Reading a designed binder on a RelE/StbE-family toxin, edit by edit

The most distinctive residue of this site is a tryptophan, a broad aromatic side chain on a strand, in a surface otherwise built mostly from helices. It belongs to an addiction module toxin of the RelE/StbE family, from bacteria; the sequence used here may be one domain of it. The binder is a minibinder of 74 residues. The structures and the binding outcomes described below all come from a structure prediction model, and none has been measured.

Target sequence: MKVVWTEPARQDLRQIFEYIAEDSPKAASKLLSIIQERAVLLQDNPHMGRMGRVDGTRELVIAGTTYILPYRVKDNQIQILAVFHEARQWPETFELN

Starting design: QEEESRSERELRERRLRLAKTALQAATEAFDEFLKRRRRRGDDDDSEDERAKRRFYKRIFRRAFDAYIEILRSQ

Folding the sequences together gives this model.
């Protein structure tokens, strides 16, 4: 099953990356690598994340970081909806087209 | 046609590995520049130093953008 990074999720990655890279490009690059490596595990284990706060979603907690990947399994795809810091405010819904 | 599908996956994975390597190289260069600036102290606010920072940051950002583009559908 294929992992697809939605545009909102990619925008979240960009914002997080730019914020961290101002102080430490190395920390930003390491975080990106960890997130990508963990997300790829969903290809073989689509339901490994916990049930999400938004109906129809699941959440993959990225071990070793404070980040969470809300995702859903739809259309034979694992769709990464966002990249959130665990203490951040969550939306009521995810916008998808 | 099966081999094309597997070949497409293998190409995508190779592209991702290459983009990751490029990002790591750009990261190391930028990180080393920032470390060198901290050791030198306050005189790194010159126009030359600001231009160097913009250069390293641009290369780093371009490598990141390339990586994110490949990640989009993989």
């Amino acid at each position: 099953m294929k992992v697809v990074w939605t545009e909102p999720a990619r925008q979240d990655l960009r914002q997080i990356f730019e914020y961290i890279a101002e102080d430490s490009p190395k920390a930003a690059s390491k975080l990106l690598s960890i997130i990508q490596e963990r997300a790829v595990l969903l290809q073989d284990n689509p339901h490994m994340g916990r049930m999400g706060r938004v109906d129809g979603t699941r959440e993959l907690v990225i071990a070793g970081t404070t980040y969470i990947l809300p995702y859903r399994v739809k259309d034979n795809q694992i769709q990464i909806l966002a990249v959130f810091h665990e203490a951040r405010q969550w939306p009521e819904t995810f916008e998808l087209n | 046609q099966e081999e094309e599908s597997r070949s497409e996956r293998e190409l995508r994975e190779r592209r991702l590995r290459l983009a990751k390597t490029a990002l790591q190289a750009a990261t190391e260069a930028f990180d080393e520049f920032l470390k060198r600036r901290r050791r030198r102290g306050d005189d790194d606010d010159s126009e030359d130093e600001r231009a160097k920072r913009r250069f390293y940051k641009r290369i780093f950002r371009r490598a990141f953008d390339a990586y994110i583009e490949i990640l989009r559908s993989q």

The tryptophan is the target's Trp5. In the starting model, the binder's Leu71 packs on it and the binder's Arg72 pairs with it, backbone to backbone. Nearby on the target lie two positive charges, Arg10 and Arg14, and a greasy group made of Leu13, Phe17 and Leu32. Farther along come Ala21, Glu22, Pro25 and Lys26. The binder meets this surface with two helices: helix 1 mostly near Pro25 and Lys26, helix 2 from Glu22 and Pro25 all the way to Trp5.

Each mutant below carries one or more edits and is compared with the reference, meaning the best design so far. At first, the reference is the starting design.

Q: Helix 2 carries Phe60 and Leu71, and Gln74 sits in the loop at the end of the chain. What happens with Phe60→Tyr, Leu71→Ala and Gln74→Arg together?
A: The mutant is strongly disfavored by the calculation, and the reference stays. In the reference, Phe60 packs on the target's Phe17, Ala21 and Pro25, Leu71 packs on Trp5 and Gln36, and Gln74 only grazes Lys2 and Val3. The mutant has no reliably predicted placement on the target, so its new contacts can't be read. Leu71→Ala removes most of a greasy side chain beside Trp5, which may contribute, but the three edits can't be separated.

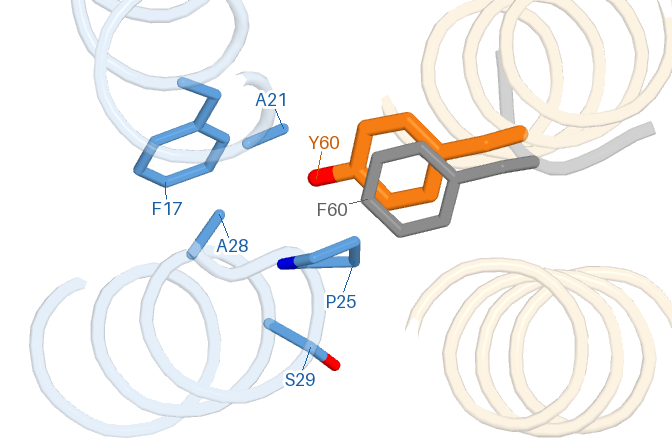
Close-up of Phe60→Tyr, with the old side chain gray, the new one orange and the target's Phe17, Ala21, Pro25, Ala28 and Ser29 blue. These views use one predicted model apiece and draw its polar contacts as dashes; the discussion ignores those that don't recur across predictions.

Q: Gln1 is the first residue of the binder, in a loop. What does Gln1→Asn do?
A: In silico, the mutant performs about level with the reference, which is kept. Neither Gln1 nor Asn1 holds a steady contact with the target. Both side chains are polar and uncharged, so a small effect is unsurprising.

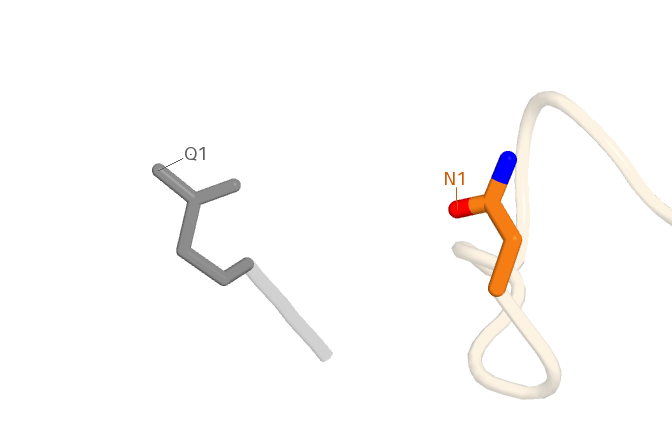
Close-up of Gln1→Asn, the old binder laid onto the new pose, with no target residue close enough to be drawn.

Q: Lys35 lies on helix 1. How does the mutant Lys35→Ser compare?
A: It is predicted to bind about as well as the reference, which doesn't change. Lys35 sits close to the target's Lys26, and two positive charges repel. Ser35 makes no steady contact at all. The edit probably removes a mild repulsion without putting anything useful in its place.

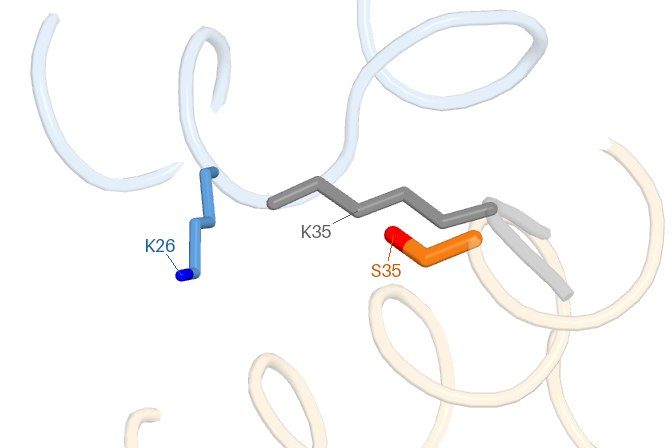
Close-up of Lys35→Ser, with the target's Lys26.

Q: Asp65 is on helix 2. What follows from Asp65→Phe, which trades a negative charge for an aromatic ring?
A: This mutant outperforms the reference in silico and becomes the new reference. Asp65 forms a salt bridge with the target's Arg14. Phe65 gives that up and packs on both Arg14 and Phe17. Around it, the binder's Arg61 now packs on Phe17, Phe64 exchanges Arg14 for Ala28, and Ile68 gains Arg14. A likely reason is that a large aromatic side chain suits greasy Phe17 and can also rest against the long side chain of Arg14.

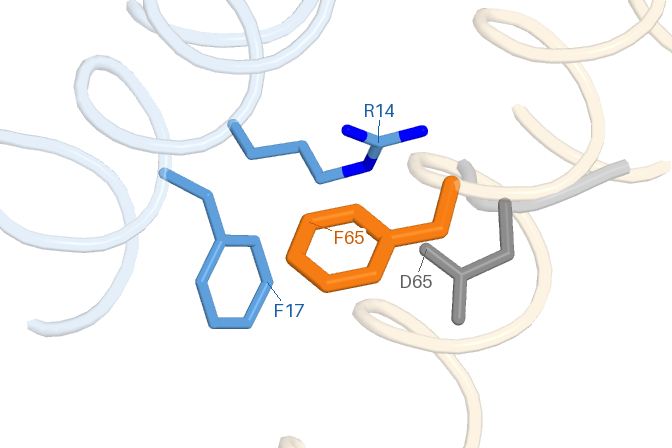
Close-up of Asp65→Phe, with the target's Arg14 and Phe17.

Q: Next to the new Phe65 sits Phe64, also on helix 2. What does Phe64→Gly do, leaving no side chain there?
A: The edit is predicted to stabilize the complex, and Gly64 is carried forward in the new reference. On its own, the local change looks like a loss: Phe64 packs on the target's Phe17, Ala28 and Leu32, while Gly64 merely brushes Phe17 and Leu32. Elsewhere, the binder's Leu23 now packs on Phe17 and Ser29, and Arg61 exchanges its packing on Phe17 for a salt bridge with Glu18. Perhaps the smaller residue leaves room that its neighbors use better.

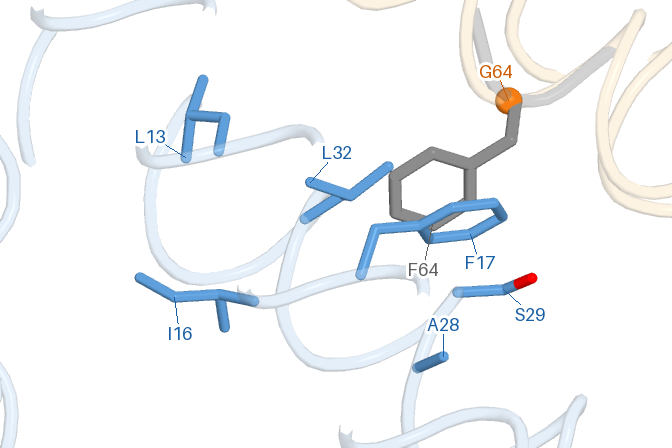
Close-up of Phe64→Gly, with the target's Leu13, Ile16, Phe17, Ala28, Ser29 and Leu32.

Q: Three positions near the end of helix 2 change at once: Ile68→Tyr, Leu71→Met and Arg72→Val. How does this mutant fare?
A: It is predicted to bind worse, so the reference stays. Tyr68 keeps packing on the target's Arg10, Leu13 and Arg14 and its side chain gains a hydrogen bond to the backbone of Arg10, but it loses Leu32. Met71 keeps Trp5 and Gln36 and adds Leu13 and Ile35. Val72 adds Trp5 to Arg10 and makes a hydrogen bond to Arg10 through its own backbone. Against these gains, the binder's Glu69 loses its salt bridges with Arg10 and Arg14, and Leu23 leaves Phe17. The lost charge pairs may matter, but no single edit can be blamed.

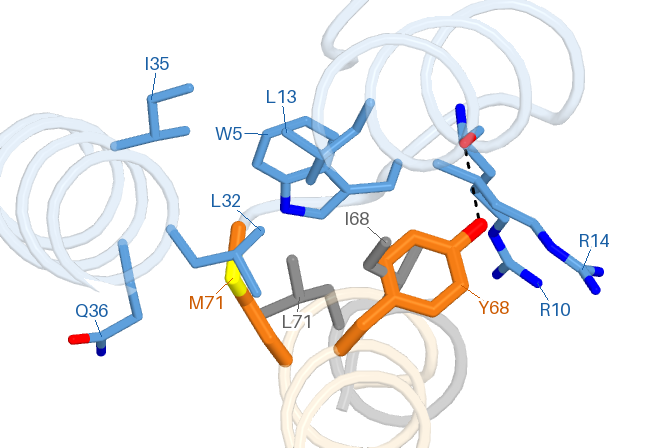
Close-up of Ile68→Tyr and Leu71→Met, with the target's Trp5, Arg10, Leu13, Arg14, Leu32, Ile35 and Gln36.

Q: The reference now carries Phe65 and Gly64. Against this background, what does Gln1→Asn do?
A: The calculation neither favors nor disfavors it, and the reference is unchanged. As in the starting design, residue 1 has no steady contact with the target before or after the edit, so there is little for it to alter.

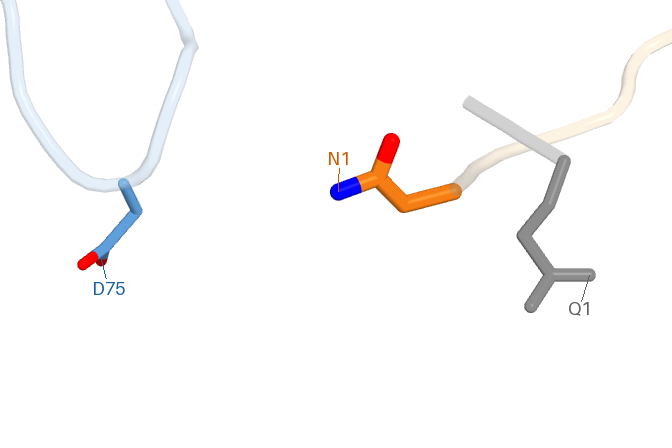
Close-up of Gln1→Asn, the old binder laid onto the new pose, with the target's Asp75.

Q: Arg61 is on helix 2. What does Arg61→Met do on its own, exchanging a charged side chain for a flexible greasy one?
A: The mutant is computed to be neither clearly favorable nor unfavorable, and Arg61 stays in the reference. Arg61 packs on the target's Glu18 and forms a salt bridge with it; Met61 packs on Glu18 and Phe17. Meanwhile the binder's Leu23 loses Phe17, Phe65 loses Glu18, and Glu69 loses its salt bridge with Arg14. New greasy contact with Phe17 may roughly offset what is lost.

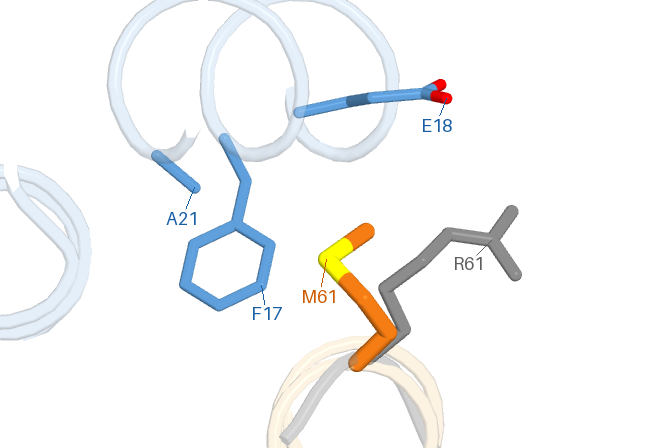
Close-up of Arg61→Met, with the target's Phe17, Glu18 and Ala21.

Q: What if three positive side chains go together, with Lys20→Ala and Lys35→Ala on helix 1 and Arg61→Ile on helix 2?
A: No clear change is predicted, and the reference remains. Lys20 has a salt bridge with the target's Glu37, and Ala20 has nothing steady. Lys35 sits near like-charged Lys26, and Ala35 makes no steady contact either. Ile61 gives up the salt bridge with Glu18 but packs on Phe17 and Glu18. The mix of lost attraction, removed repulsion and added greasy contact may balance out, though a group of edits can hide opposing effects.

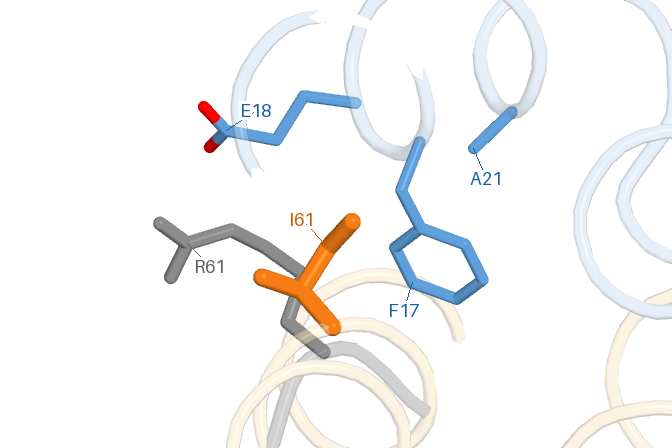
Close-up of Arg61→Ile, with the target's Phe17, Glu18 and Ala21.

Q: Arg72 lies at the end of helix 2. What does Arg72→Leu do by itself?
A: It is predicted to destabilize the complex strongly, so Arg72 stays. That is surprising on local contacts alone. Arg72 packs on the target's Arg10 despite the like charge, while Leu72 packs on Arg10, Trp5 and Leu13 and adds a hydrogen bond from its backbone to Arg10. Elsewhere, the binder's Ile68 gains Phe17 but loses Arg10, Leu23 loses Phe17, and Glu69 loses its salt bridge with Arg10. These contacts don't fully explain so large a drop.

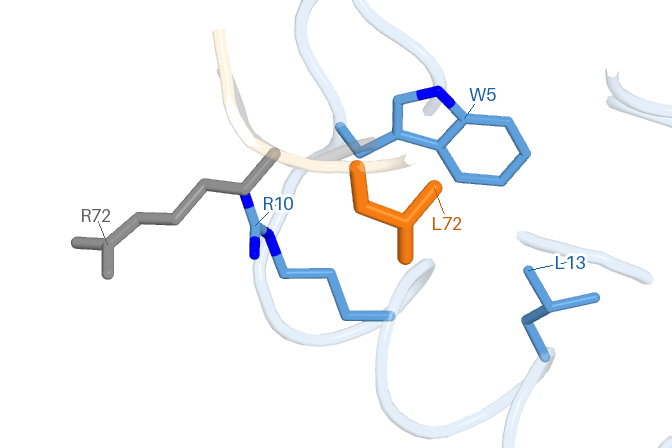
Close-up of Arg72→Leu, with the target's Trp5, Arg10 and Leu13.

Q: One edit on each helix and one in the end loop: what do Asp31→Ser, Arg61→Ile and Ser73→Glu do together?
A: The mutant neither outperforms nor underperforms in silico, and none of the three is kept. Ser31 still packs on the target's Lys26 but can't replace the salt bridge that Asp31 makes there. Ile61 again exchanges the salt bridge with Glu18 for packing on Phe17 and Glu18. Glu73 grazes Lys2 and Val3, where Ser73 grazes only Lys2. The losses of charge pairing appear small or offset.

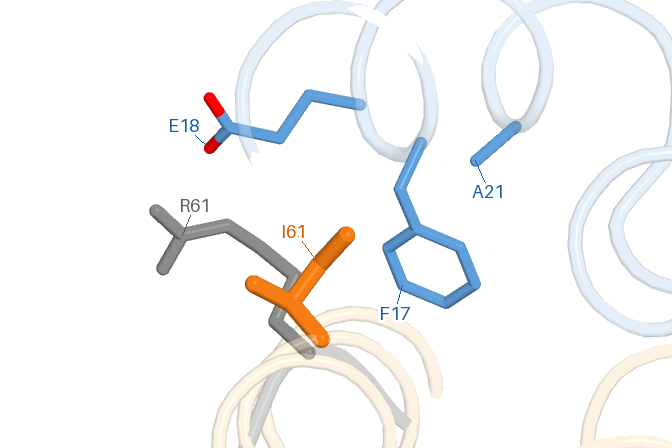
Close-up of Arg61→Ile, with the target's Phe17, Glu18 and Ala21.

Q: Glu2 sits in the loop at the start of the binder. What does Glu2→Leu do, replacing a charge with a greasy side chain?
A: Predicted binding stays about the same, and so does the reference. Neither Glu2 nor Leu2 has a steady contact with the target. A greasy side chain can help only where it finds a surface to cover, and here it seems to find none.

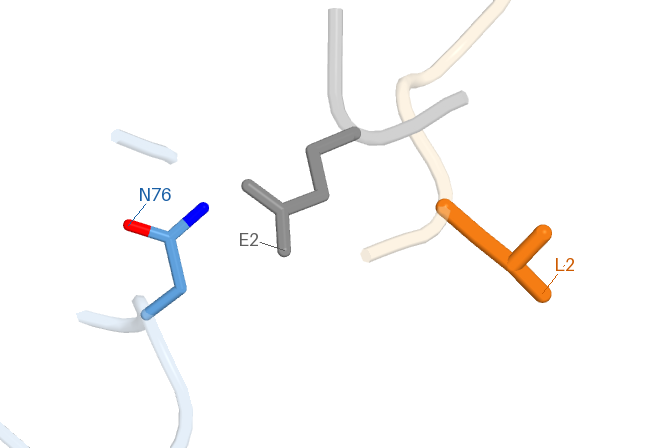
Close-up of Glu2→Leu, with the target's Asn76.

Q: Ile68 is on helix 2. What does Ile68→Ala do, cutting the side chain back to a single carbon?
A: The calculation disfavors it heavily, and Ile68 stays. Ile68 packs on the target's Arg10, Leu13, Arg14 and Leu32. With Ala68 the binder no longer has a trustworthy predicted placement, so no new contacts can be described. Because this edit stands alone, the drop belongs to it; the likely cause is lost greasy bulk at a point touching four target residues.

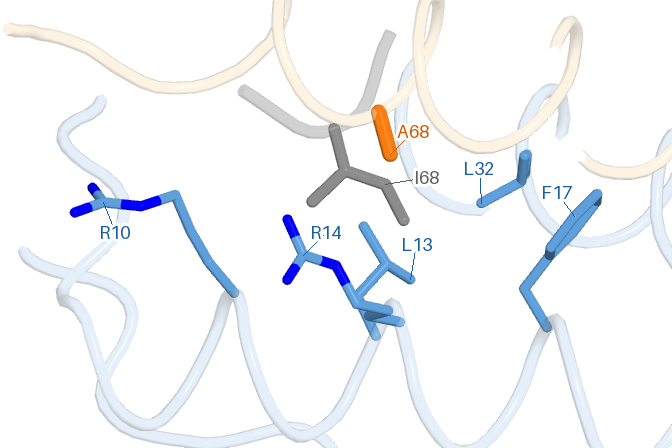
Close-up of Ile68→Ala, with the target's Arg10, Leu13, Arg14, Phe17 and Leu32.

Q: Phe30→Tyr on helix 1 is joined by Arg61→Met and Ile70→Ala on helix 2. What does the trio do?
A: This mutant is favored by the calculation, and all three edits enter the new reference. Tyr30 packs on the target's Pro25, as Phe30 does. Met61 exchanges the salt bridge with Glu18 for packing on Phe17 and Glu18, and position 70 has no steady contact before or after. The binder's Leu23 loses Phe17. These contacts don't explain the gain. Arg61→Met alone makes no clear difference against the same reference, so the improvement may come from the other two edits or from the combination.

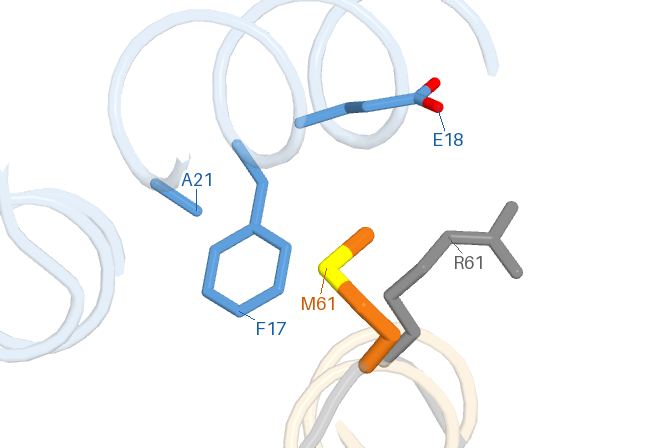
Close-up of Arg61→Met, with the target's Phe17, Glu18 and Ala21.

Q: With Tyr30, Met61 and Ala70 now in the reference, what does Gln1→Asn do?
A: It is computed to be about neutral, and Gln1 remains. There is still no steady contact with the target from either side chain, which fits an edit of little consequence.

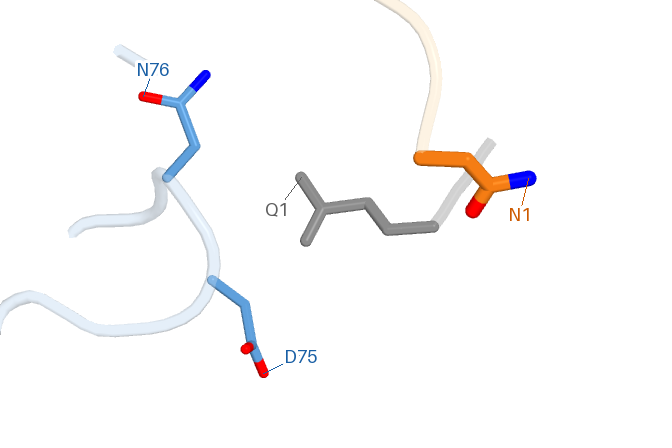
Close-up of Gln1→Asn, with the target's Asp75 and Asn76.

Q: What do Glu4→Asp in the first loop, Glu28→Asp on helix 1 and Ser73→Glu in the end loop do together?
A: The mutant is predicted to bind much as the reference does, and the reference holds. Glu4 only grazes the target's Lys2, and Asp4 loses even that. Glu28 has a salt bridge with Lys26 that Asp28 doesn't keep, perhaps because aspartate is one carbon shorter. Ser73 packs on Lys2, while Glu73 just skims it. These contacts at the rim seem to carry little weight as a group.

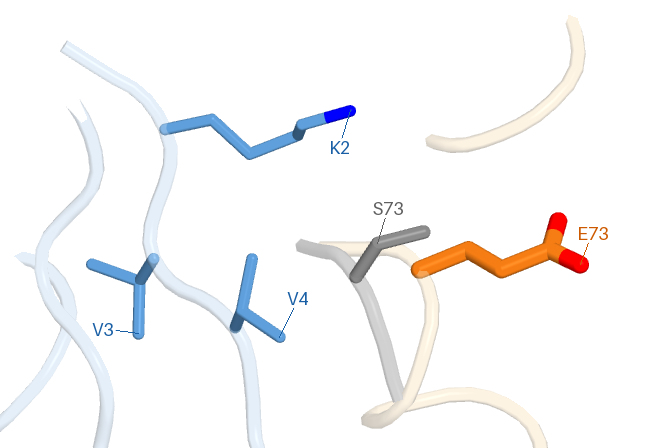
Close-up of Ser73→Glu, with the target's Lys2, Val3 and Val4.

Q: Gln1→Pro in the first loop comes with Glu10→Arg and Glu28→Asp, both on helix 1. How does this mutant compare?
A: In silico it is on a par with the reference, which stays in place. Pro1 packs on the target's Asp75 and Asn76, a contact Gln1 lacks. The binder's residue 10 has no steady contact as Glu or Arg, and Asp28 again loses the salt bridge with Lys26. The new contact at the chain end may be too slight to matter, or may be offset by the lost charge pair.

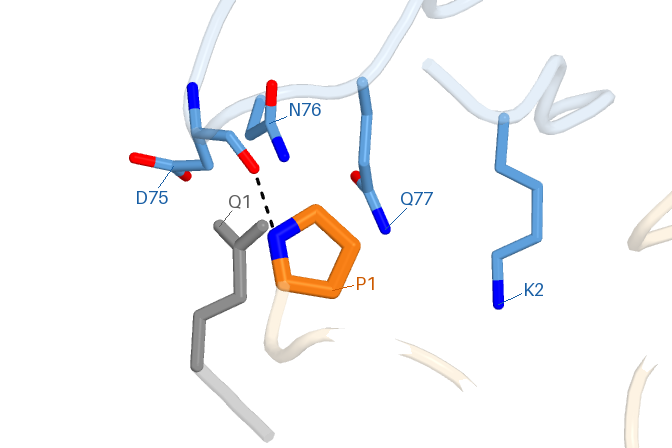
Close-up of Gln1→Pro, the old binder laid onto the new pose, with the target's Lys2, Asp75, Asn76 and Gln77.

Q: What do Glu4→Phe in the first loop and Phe60→Met and Arg72→Leu on helix 2 do together?
A: The mutant underperforms in silico, and the reference is kept. Phe4 has no steady contact. Met60 packs on the same target residues as Phe60: Phe17, Ala21 and Pro25. Leu72 gains packing on Trp5 and a hydrogen bond from its backbone to Arg10, but loses the backbone pairing with Trp5. Elsewhere, the binder's Lys20 loses its salt bridge with Glu37, Thr27 loses Ser29 and Tyr67 loses Gln36. Arg72→Leu also does badly alone in the earlier reference, so it is a suspect, but the trio doesn't isolate it.

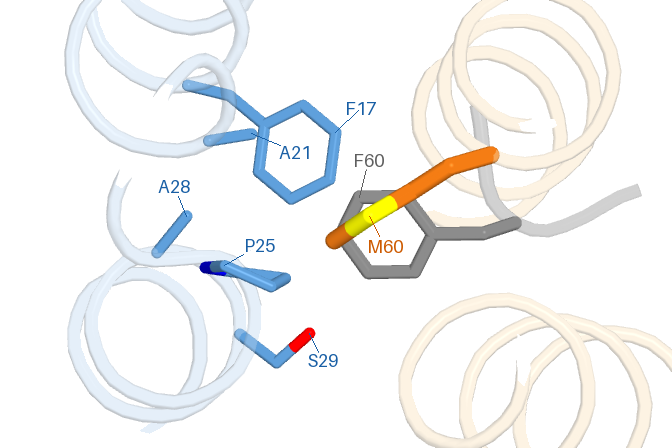
Close-up of Phe60→Met, with the target's Phe17, Ala21, Pro25, Ala28 and Ser29.

The best design overall is therefore the reference carrying Tyr30, Met61, Gly64, Phe65 and Ala70. It is predicted to bind far better than the starting design, with a confidently modelled interface.

Final design: QEEESRSERELRERRLRLAKTALQAATEAYDEFLKRRRRRGDDDDSEDERAKRRFYKRIFMRAGFAYIEALRSQ

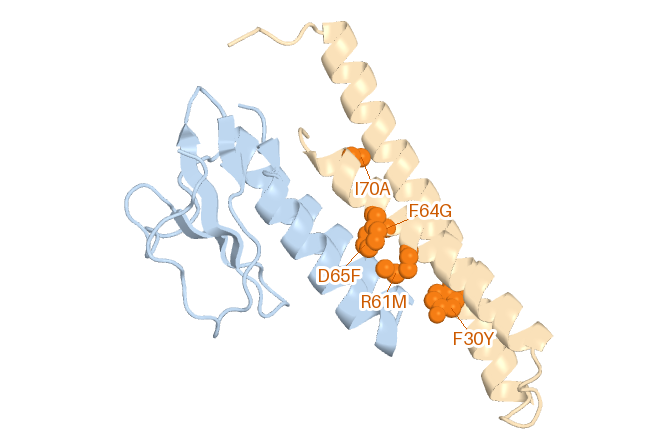
The whole final complex, target pale blue and binder pale orange, with the side chains that differ from the start as orange spheres.

What does this target want from a binder? The predictions favor a greasy core on helix 2, set against Leu13, Phe17 and Leu32 and the side chains of Arg10 and Arg14. Position 68 needs isoleucine or something close to it: alanine alone is strongly disfavored, and tyrosine appears only in a losing group. Position 65 favors phenylalanine over aspartate, even at the cost of a salt bridge with Arg14. Position 64 favors glycine over phenylalanine once Phe65 is present, a reminder that more contact isn't always better.

At the Trp5 end, the predictions favor keeping Arg72. Leucine there is strongly disfavored alone, and leucine and valine both appear in losing groups, although the contacts don't fully say why. Leu71, on Trp5 and Gln36, and Phe60, on Phe17, Ala21 and Pro25, are sensible to keep, but their replacements were tried only in losing groups. Position 61 tolerates arginine, methionine or isoleucine, and tyrosine at position 30 is acceptable beside Pro25 without being proven helpful by itself.

The charge pairs at the edge, Lys20 with Glu37 and Glu28 or Asp31 with Lys26, look less critical, since groups of edits that break them bring no clear change. Edits at positions 1 and 2 also matter little. What the predictions advise against is shrinking Ile68, replacing Arg72 with a greasy side chain, or judging an edit only by the contacts it adds.